# Antibody substitutions against a RelE/ParE family toxin

The target is a type II toxin-antitoxin system RelE/ParE family toxin from Comamonadaceae.

Target sequence: MPCHVTWRPHALEQLAELVERIAAHDFAAARRLHDDLWQAPDPLTKDPMVVHKPSPFVEGQREIVVRPAYIVLYELDEVTKTATVTAVYHARQQRP

Starting antibody Fv, numbered sequentially along each chain: VH: EVQLVESGGGLVQPGGSLRLSCAASGFTFSSYSMSWVRQAPGKGLEWVANIYGRGNTTYYLDSLKGRFTISRDNAKNSLYLQMNSLRAEDTAVYYCARGKTPFFSELDPWGQGTLVTVSS VL: DIQMTQSPSSLSASVGDRVTITCRASQGSIEYFAWYQQKPGKAPKLLLYAASKLQSGVPSRFSGSGSGTDFTLTISSLQPEDFATYYCQQYYSPGVTFGQGTKVEIK

Modelled complex:
Amino acid sequence: MPCHVTWRPHALEQLAELVERIAAHDFAAARRLHDDLWQAPDPLTKDPMVVHKPSPFVEGQREIVVRPAYIVLYELDEVTKTATVTAVYHARQQRP
Amino acid sequence: EVQLVESGGGLVQPGGSLRLSCAASGFTFSSYSMSWVRQAPGKGLEWVANIYGRGNTTYYLDSLKGRFTISRDNAKNSLYLQMNSLRAEDTAVYYCARGKTPFFSELDPWGQGTLVTVSS
Amino acid sequence: DIQMTQSPSSLSASVGDRVTITCRASQGSIEYFAWYQQKPGKAPKLLLYAASKLQSGVPSRFSGSGSGTDFTLTISSLQPEDFATYYCQQYYSPGVTFGQGTKVEIK
């Protein structure tokens, strides 16, 4: 039942971009946002059936809502027991 | 296998300049923050500078700001440290080290270091 | 910058002893603490991160604890290969700082 979490390079680039927009002006806020997004898929390592709803925009993926408007998208592969983070974005600025 | 290899160390006179390089392999370089950490002979570790994975944001030890410049070329998988106006107190082994995320994080792995000696 | 005070600066212990090294930050910090081991002539090696999480490949005799300003590295049963200098690090903010080191000598 436990899942391994991996990140696609594109998702890492999106995370970095979101954090860098803030970091020049407010490092503490950037640190908190980074950690919230980075740690968002952690519950999947214990229970991949944790309640995440299907993405309304990307077939076959699920979304994690972080704060009111940040989205972490992932795919779950039950055969390999791997959750792959595919995108990270702010819902009001950009969709996958 | 993740590897970091520093180069460019050597003997330089006070007031001189030196450019250190770190060649990275075995991972997607642009996805990770990178740091330089130095260690004077017989002394402890001192963080020098950090650069985010995309290279747009840098941070420096306050006392080195203006003299040292960290940069990266993601197309060449390379990290650099430009050191200007060198002083005897800059004598150290300089390590490059990888952060675990694109942002500030703990450092793993480290290179083997390159020695910089600033002496008349 | 956050100042890191590490103690003791050195110690001698026998194989099998429990060894404890402490690190104190000058300002309250969250659990953004790491511990490194450095053997003579070698680069540092990450042992623990996030105060208590064990890095892959590190023996379970190493453990970490603490929060706020006070953090502890423990070696539950010292082995001959643990002769080294140990450094703490906080990495919460850009003023990334290391403690001054603790040299562990085996008698």

All structures and binding effects described here are computed predictions, not measurements.

## The light chain loops and CDR-H2

Is light S93A predicted to bind better than, worse than or the same as the starting design, which serves as the reference? About the same, so the reference stays. In CDR-L3, serine and alanine both rest against target F27, suggesting that the serine hydroxyl adds little.

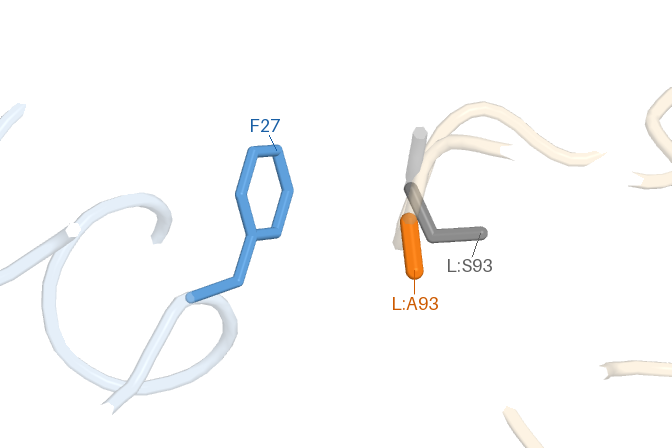
Light S93A beside target F27, with the old side chain gray, the new one orange and target residues blue. Each close-up shows one of several predicted models, with close polar atoms joined by dashes; the description keeps to bonds found in a majority of the models.

Does heavy R54H + light Y32W make the antibody a weaker predicted binder? No, it is about level, and the reference stays. In CDR-H2, histidine keeps arginine's contact with target A16 and hydrogen-bonds to target E20, which arginine lay against. In CDR-L1, tryptophan preserves tyrosine's contacts with target R31 and D35, including the hydrogen bond to D35, and also reaches target R32. Heavy chain contacts with target L12, A16 and A23 are lost elsewhere, perhaps offsetting the gains.

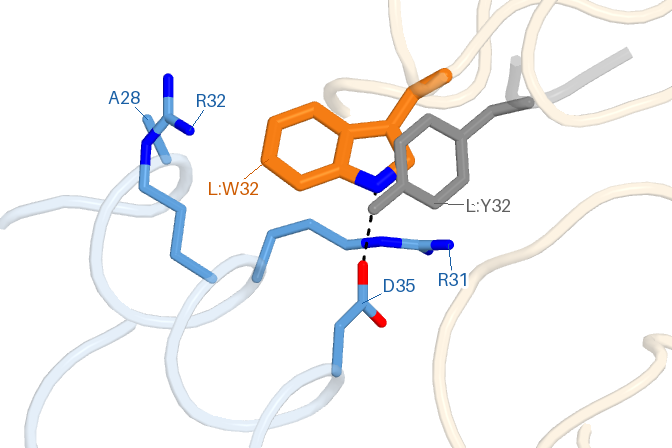
Light Y32W with target A28, R31, R32 and D35.

Does light P94Y undermine the reference's predicted binding? Yes, severely, and it is dropped. The CDR-L3 proline sits against target F27, whereas the tyrosine variant cannot be placed reliably on the target. A large ring may not fit here, though there are no dependable contacts to confirm that.

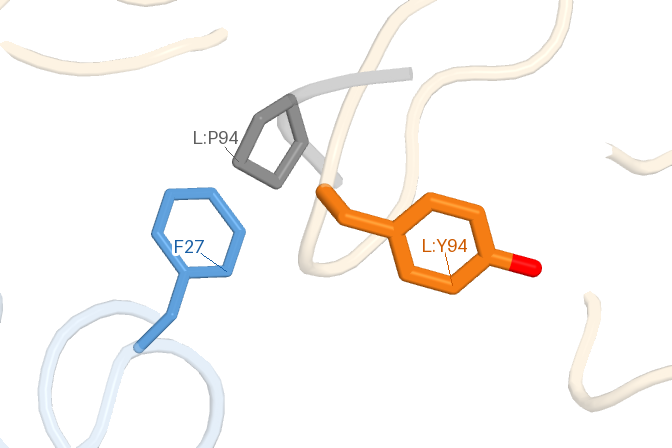
Light P94Y near target F27.

Should light P94M be considered a predicted gain in binding? No, it loses binding and is set aside. Methionine still meets target F27, but light Y92 no longer lies against target R31, and the heavy chain loses contacts with target A16 and A23. The longer side chain may nudge the antibody out of position.

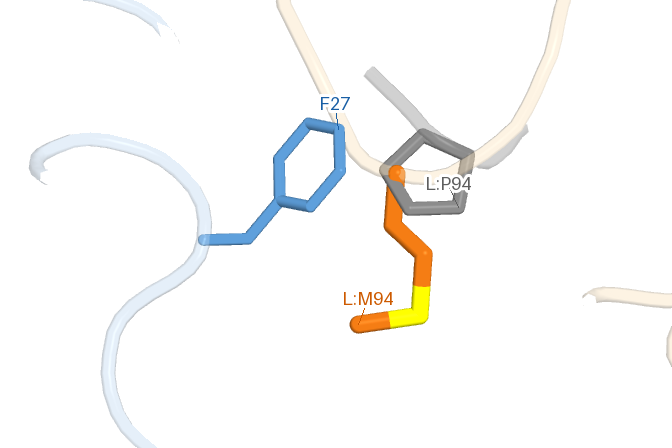
Light P94M beside target F27.

Does light Y91W raise predicted binding? It doesn't; it lowers it, and tyrosine stays. This CDR-L3 residue hydrogen-bonds to target R31 through its backbone. Tryptophan could in principle do likewise, but the variant yields no trustworthy binding arrangement. Its larger ring may disturb the loop, although the contacts cannot settle the cause.

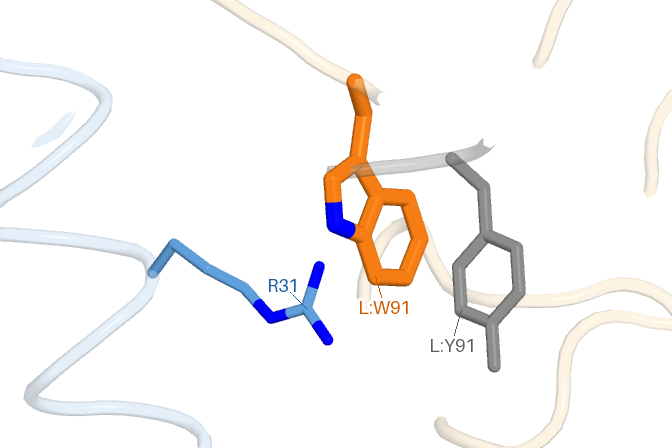
Light Y91W near target R31.

## Around target E20 and F27

How does heavy Y52L + G55T compare with the reference in predicted binding? It is better and becomes the reference. In CDR-H2, leucine keeps tyrosine's contact with target E20 but gives up target A23. Glycine had no consistent contact, whereas threonine nestles against target E20 and hydrogen-bonds to it through both side chain and backbone. The heavy G53 backbone joins in, and the heavy chain gains contacts with target L12 and L15. Surrounding a carboxylate with hydrogen-bond donors plausibly helps, but neither substitution can be credited alone.

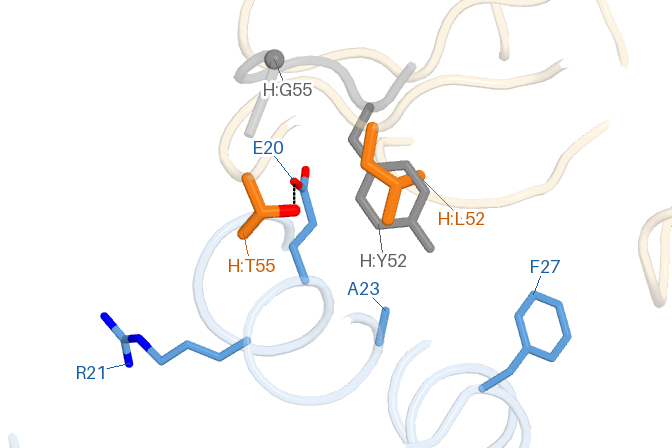
Heavy Y52L + G55T with target E20, R21, A23 and F27.

Is heavy Y59S expected to weaken binding? No, binding is about unchanged, and the reference stays. The CDR-H2 tyrosine leans on target F27, while serine makes no lasting target contact. A salt bridge between light K53 and target D42 also disappears. Light Y92 and S93 close in on target F27, which may compensate.

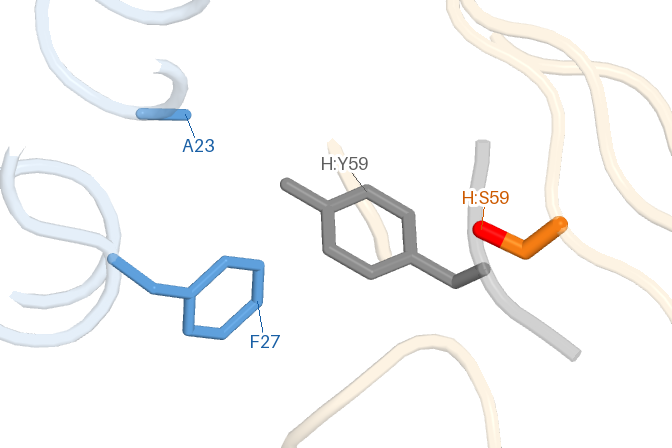
Heavy Y59S near target A23 and F27.

Does heavy T55D + light Y92E erode what the reference achieves in the models? No, it keeps pace, though it is not adopted. Aspartate retains the backbone hydrogen bond to target E20 but replaces threonine's side-chain bond with a nearby like charge. In CDR-L3, tyrosine lay against target R31, while glutamate only grazes target R31 and F27. Both changes look unfavorable, so the contacts do not readily explain the tie, though the surviving backbone bond may matter.

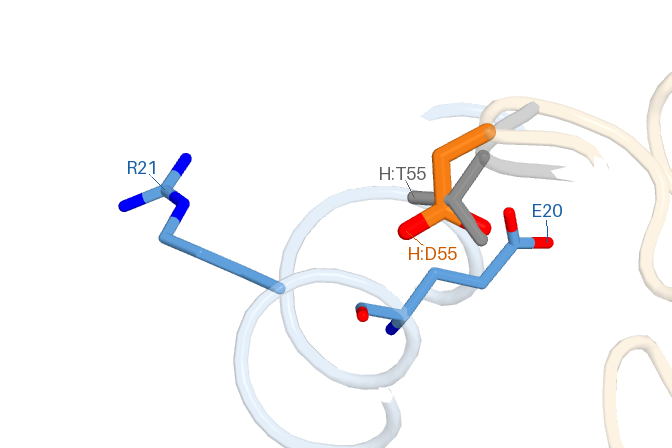
Heavy T55D with target E20 and R21.

Does light P94A count as a gain in predicted binding? Yes, and it joins heavy Y52L + G55T in the reference. Alanine touches target F27 just as proline did, so the contacts alone do not explain the gain. Together with the tyrosine and methionine results, it suggests a tight space that suits a small side chain.

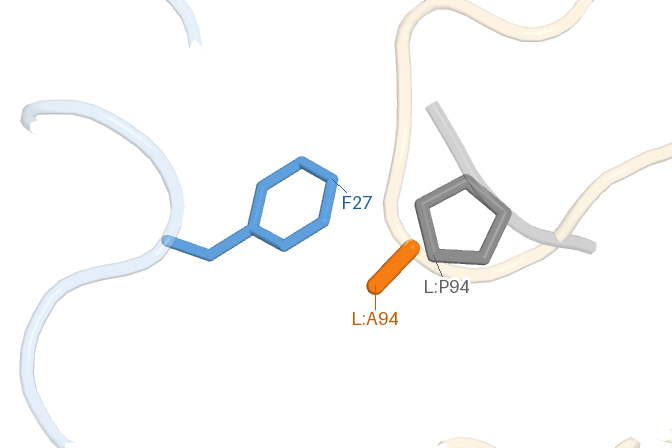
Light P94A beside target F27.

Does heavy Y59R increase computed binding? It doesn't; binding falls, and tyrosine stays. Arginine maintains contact with target F27 but loses the hydrogen bond that tyrosine now makes to the backbone of target A23. A new salt bridge between heavy R54 and target E17 does not rescue it. Since serine was tolerated earlier, the problem may be a long, charged side chain beside a hydrophobic patch, more than the missing tyrosine.

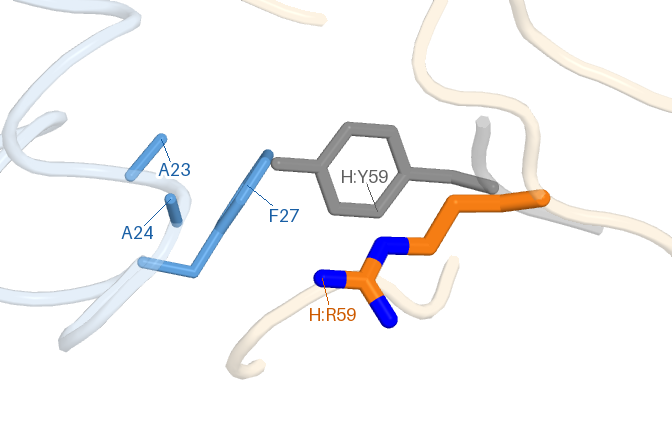
Heavy Y59R with target A23, A24 and F27.

## CDR-H1, CDR-H3 and the neighboring loops

Is heavy S31A better, worse or the same for predicted binding? Better, and it is carried into the reference. Serine in CDR-H1 touched target L12, while alanine touches both target L12 and E13. Heavy T28 now meets target P9 and E13, and heavy S30 hydrogen-bonds to target E13, although some contacts with target L12, L15 and H34 fade elsewhere. A methyl group probably suits the neighboring leucine better than a hydroxyl does, letting the loop settle against the helix.

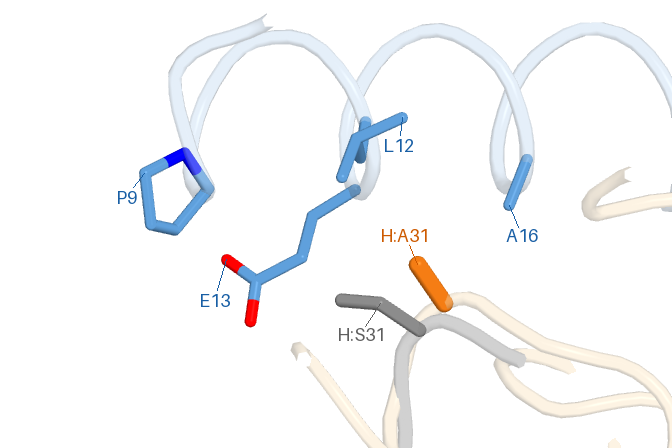
Heavy S31A with target P9, L12, E13 and A16.

Does light S93D give a weaker binder in the predictions? No, binding holds about steady, and the reference stays. Serine by now only brushes target F27, and aspartate brushes target F27 and R31 without forming a salt bridge. As with alanine, this position appears to have little influence.

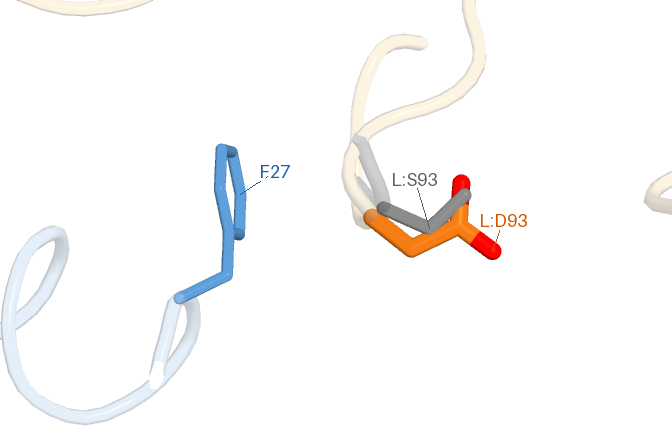
Light S93D near target F27.

Does heavy T101S compromise the reference's modelled binding? No, it keeps level without replacing the reference. In CDR-H3, both residues hydrogen-bond to target H34 and sit against target W38. The shared hydroxyl seems sufficient, with threonine's methyl group dispensable.

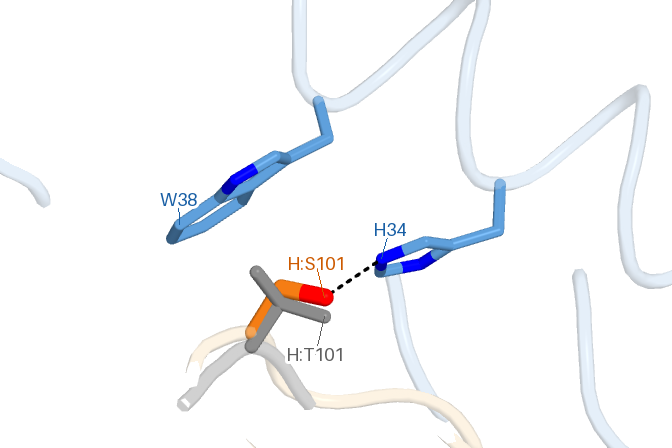
Heavy T101S with target H34 and W38.

Should heavy T55G + F104P be expected to gain binding? No, it loses binding and is discarded. Glycine gives up threonine's hydrogen bonds to target E20 and scarcely reaches it, although the heavy N56 backbone picks up a bond there. Heavy A31 and R54 lose their hold on target E13, including the arginine's salt bridge. In CDR-H3, proline preserves phenylalanine's contact with target F27 and its backbone hydrogen bond to target R31. The lost contacts point toward the glycine, but proline's share cannot be separated.

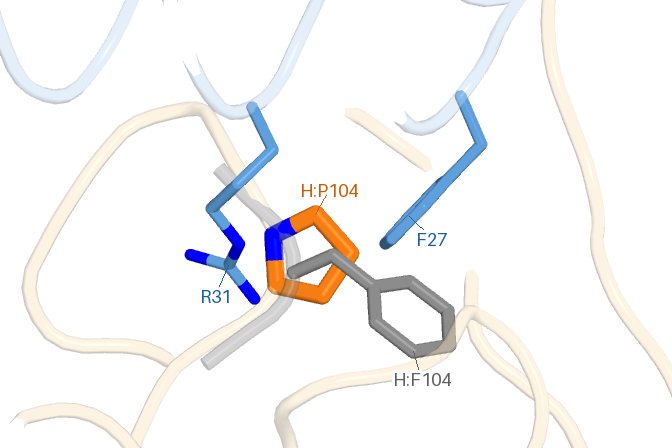
Heavy F104P with target F27 and R31.

Does heavy S30E + light A94K raise predicted binding? It doesn't; it lowers it sharply, and neither is kept. Serine hydrogen-bonded to target E13, whereas glutamate only skims target P9. Lysine still contacts target F27 as alanine did, but the antibody shifts, and CDR-H1 loses contacts with target P9, L12 and E13. Repulsion from target E13 and crowding beside target F27 are both plausible, and either could be responsible.

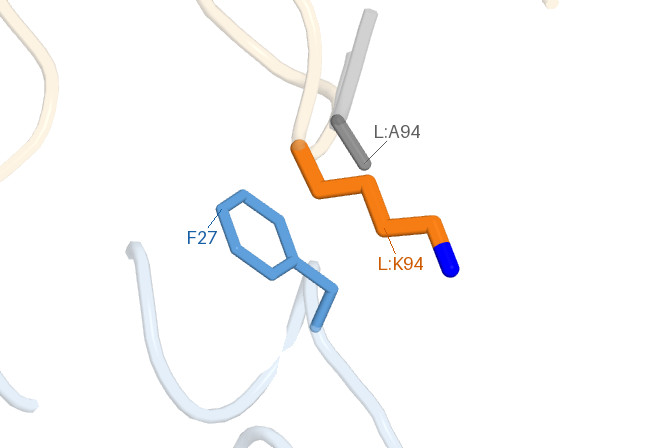
Light A94K beside target F27.

Is heavy Y32F predicted to bind better, worse or the same? About the same, so the reference stays. This CDR-H1 tyrosine makes only glancing contact with target L12 and W38, and phenylalanine keeps a faint touch on L12. The hydroxyl appears to contribute little.

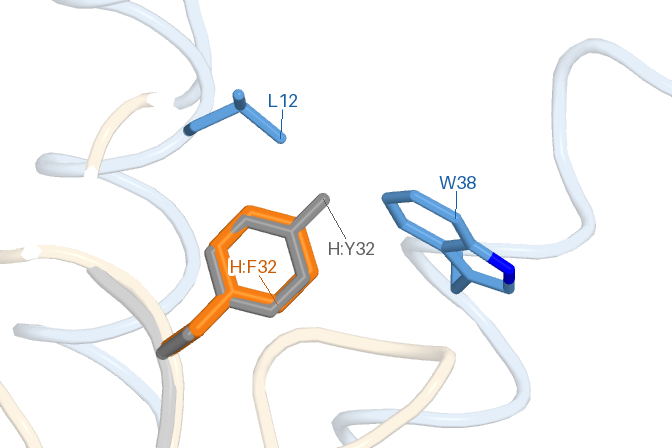
Heavy Y32F near target L12 and W38.

Does light Y32K weaken computed binding? No, it is roughly unchanged, and tyrosine stays. Lysine exchanges tyrosine's hydrogen bond to target D35 for a salt bridge. It still lies against target R31, but now brings a positive charge close to that arginine, so attraction and repulsion may cancel.

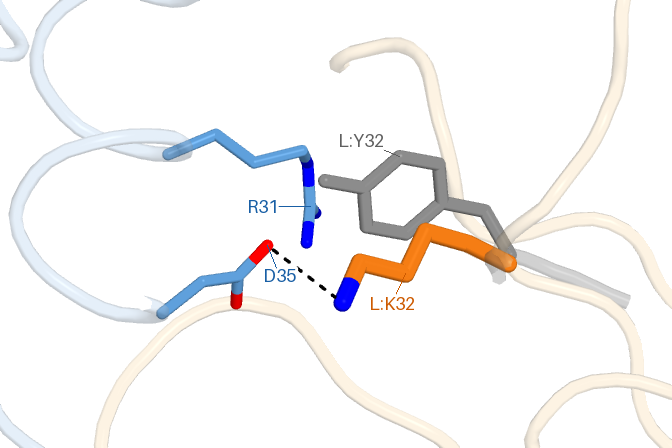
Light Y32K with target R31 and D35.

## The whole interface

The best design carries heavy S31A + Y52L + G55T and light P94A. It is predicted to bind far better than the starting design, and its interface is modelled with confidence.

Its sequence is: VH: EVQLVESGGGLVQPGGSLRLSCAASGFTFSAYSMSWVRQAPGKGLEWVANILGRTNTTYYLDSLKGRFTISRDNAKNSLYLQMNSLRAEDTAVYYCARGKTPFFSELDPWGQGTLVTVSS VL: DIQMTQSPSSLSASVGDRVTITCRASQGSIEYFAWYQQKPGKAPKLLLYAASKLQSGVPSRFSGSGSGTDFTLTISSLQPEDFATYYCQQYYSAGVTFGQGTKVEIK

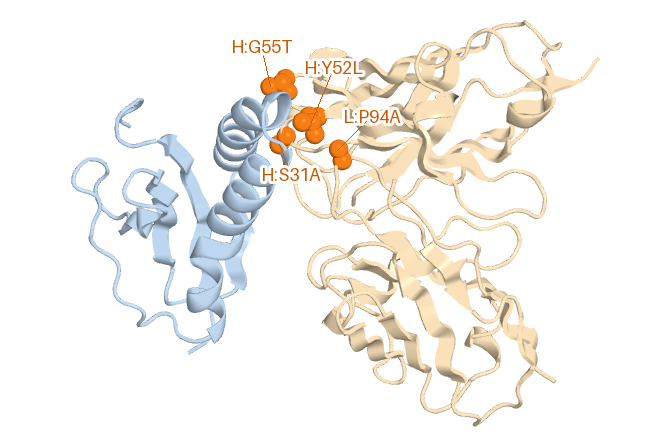
The final complex, with the target pale blue, the antibody pale orange and side chains that differ from the start shown as orange spheres.

Along the target helix bearing E13 and E20, the predictions favor close-fitting residues and hydrogen-bond donors. Alanine at heavy 31 fits against target L12, while heavy S30 bonds to target E13 and heavy R54 forms salt bridges with target E13 and E17. Heavy L52 and T55 are favored as a pair, with T55 and the neighboring backbone holding target E20.

On the other face of the site, heavy F103 spreads its ring across target V19, A23, F27, A30, R31 and H34, though it was never varied. Target F27 is flanked by heavy Y59, heavy F104 and light position 94, where small alanine is preferred. The backbones of heavy F104 and light Y91 hold target R31. A small hydroxyl side chain at heavy 101 serves target H34 and W38, and a donor at light 32 serves target D35. Light 93 and heavy 32 tolerate the substitutions tried.

The predictions argue against bulky or long side chains at light 94, tryptophan at light 91 and arginine at heavy 59. They also disfavor the pairs heavy T55G + F104P and heavy S30E + light A94K, both of which loosen the modelled hold on target E13.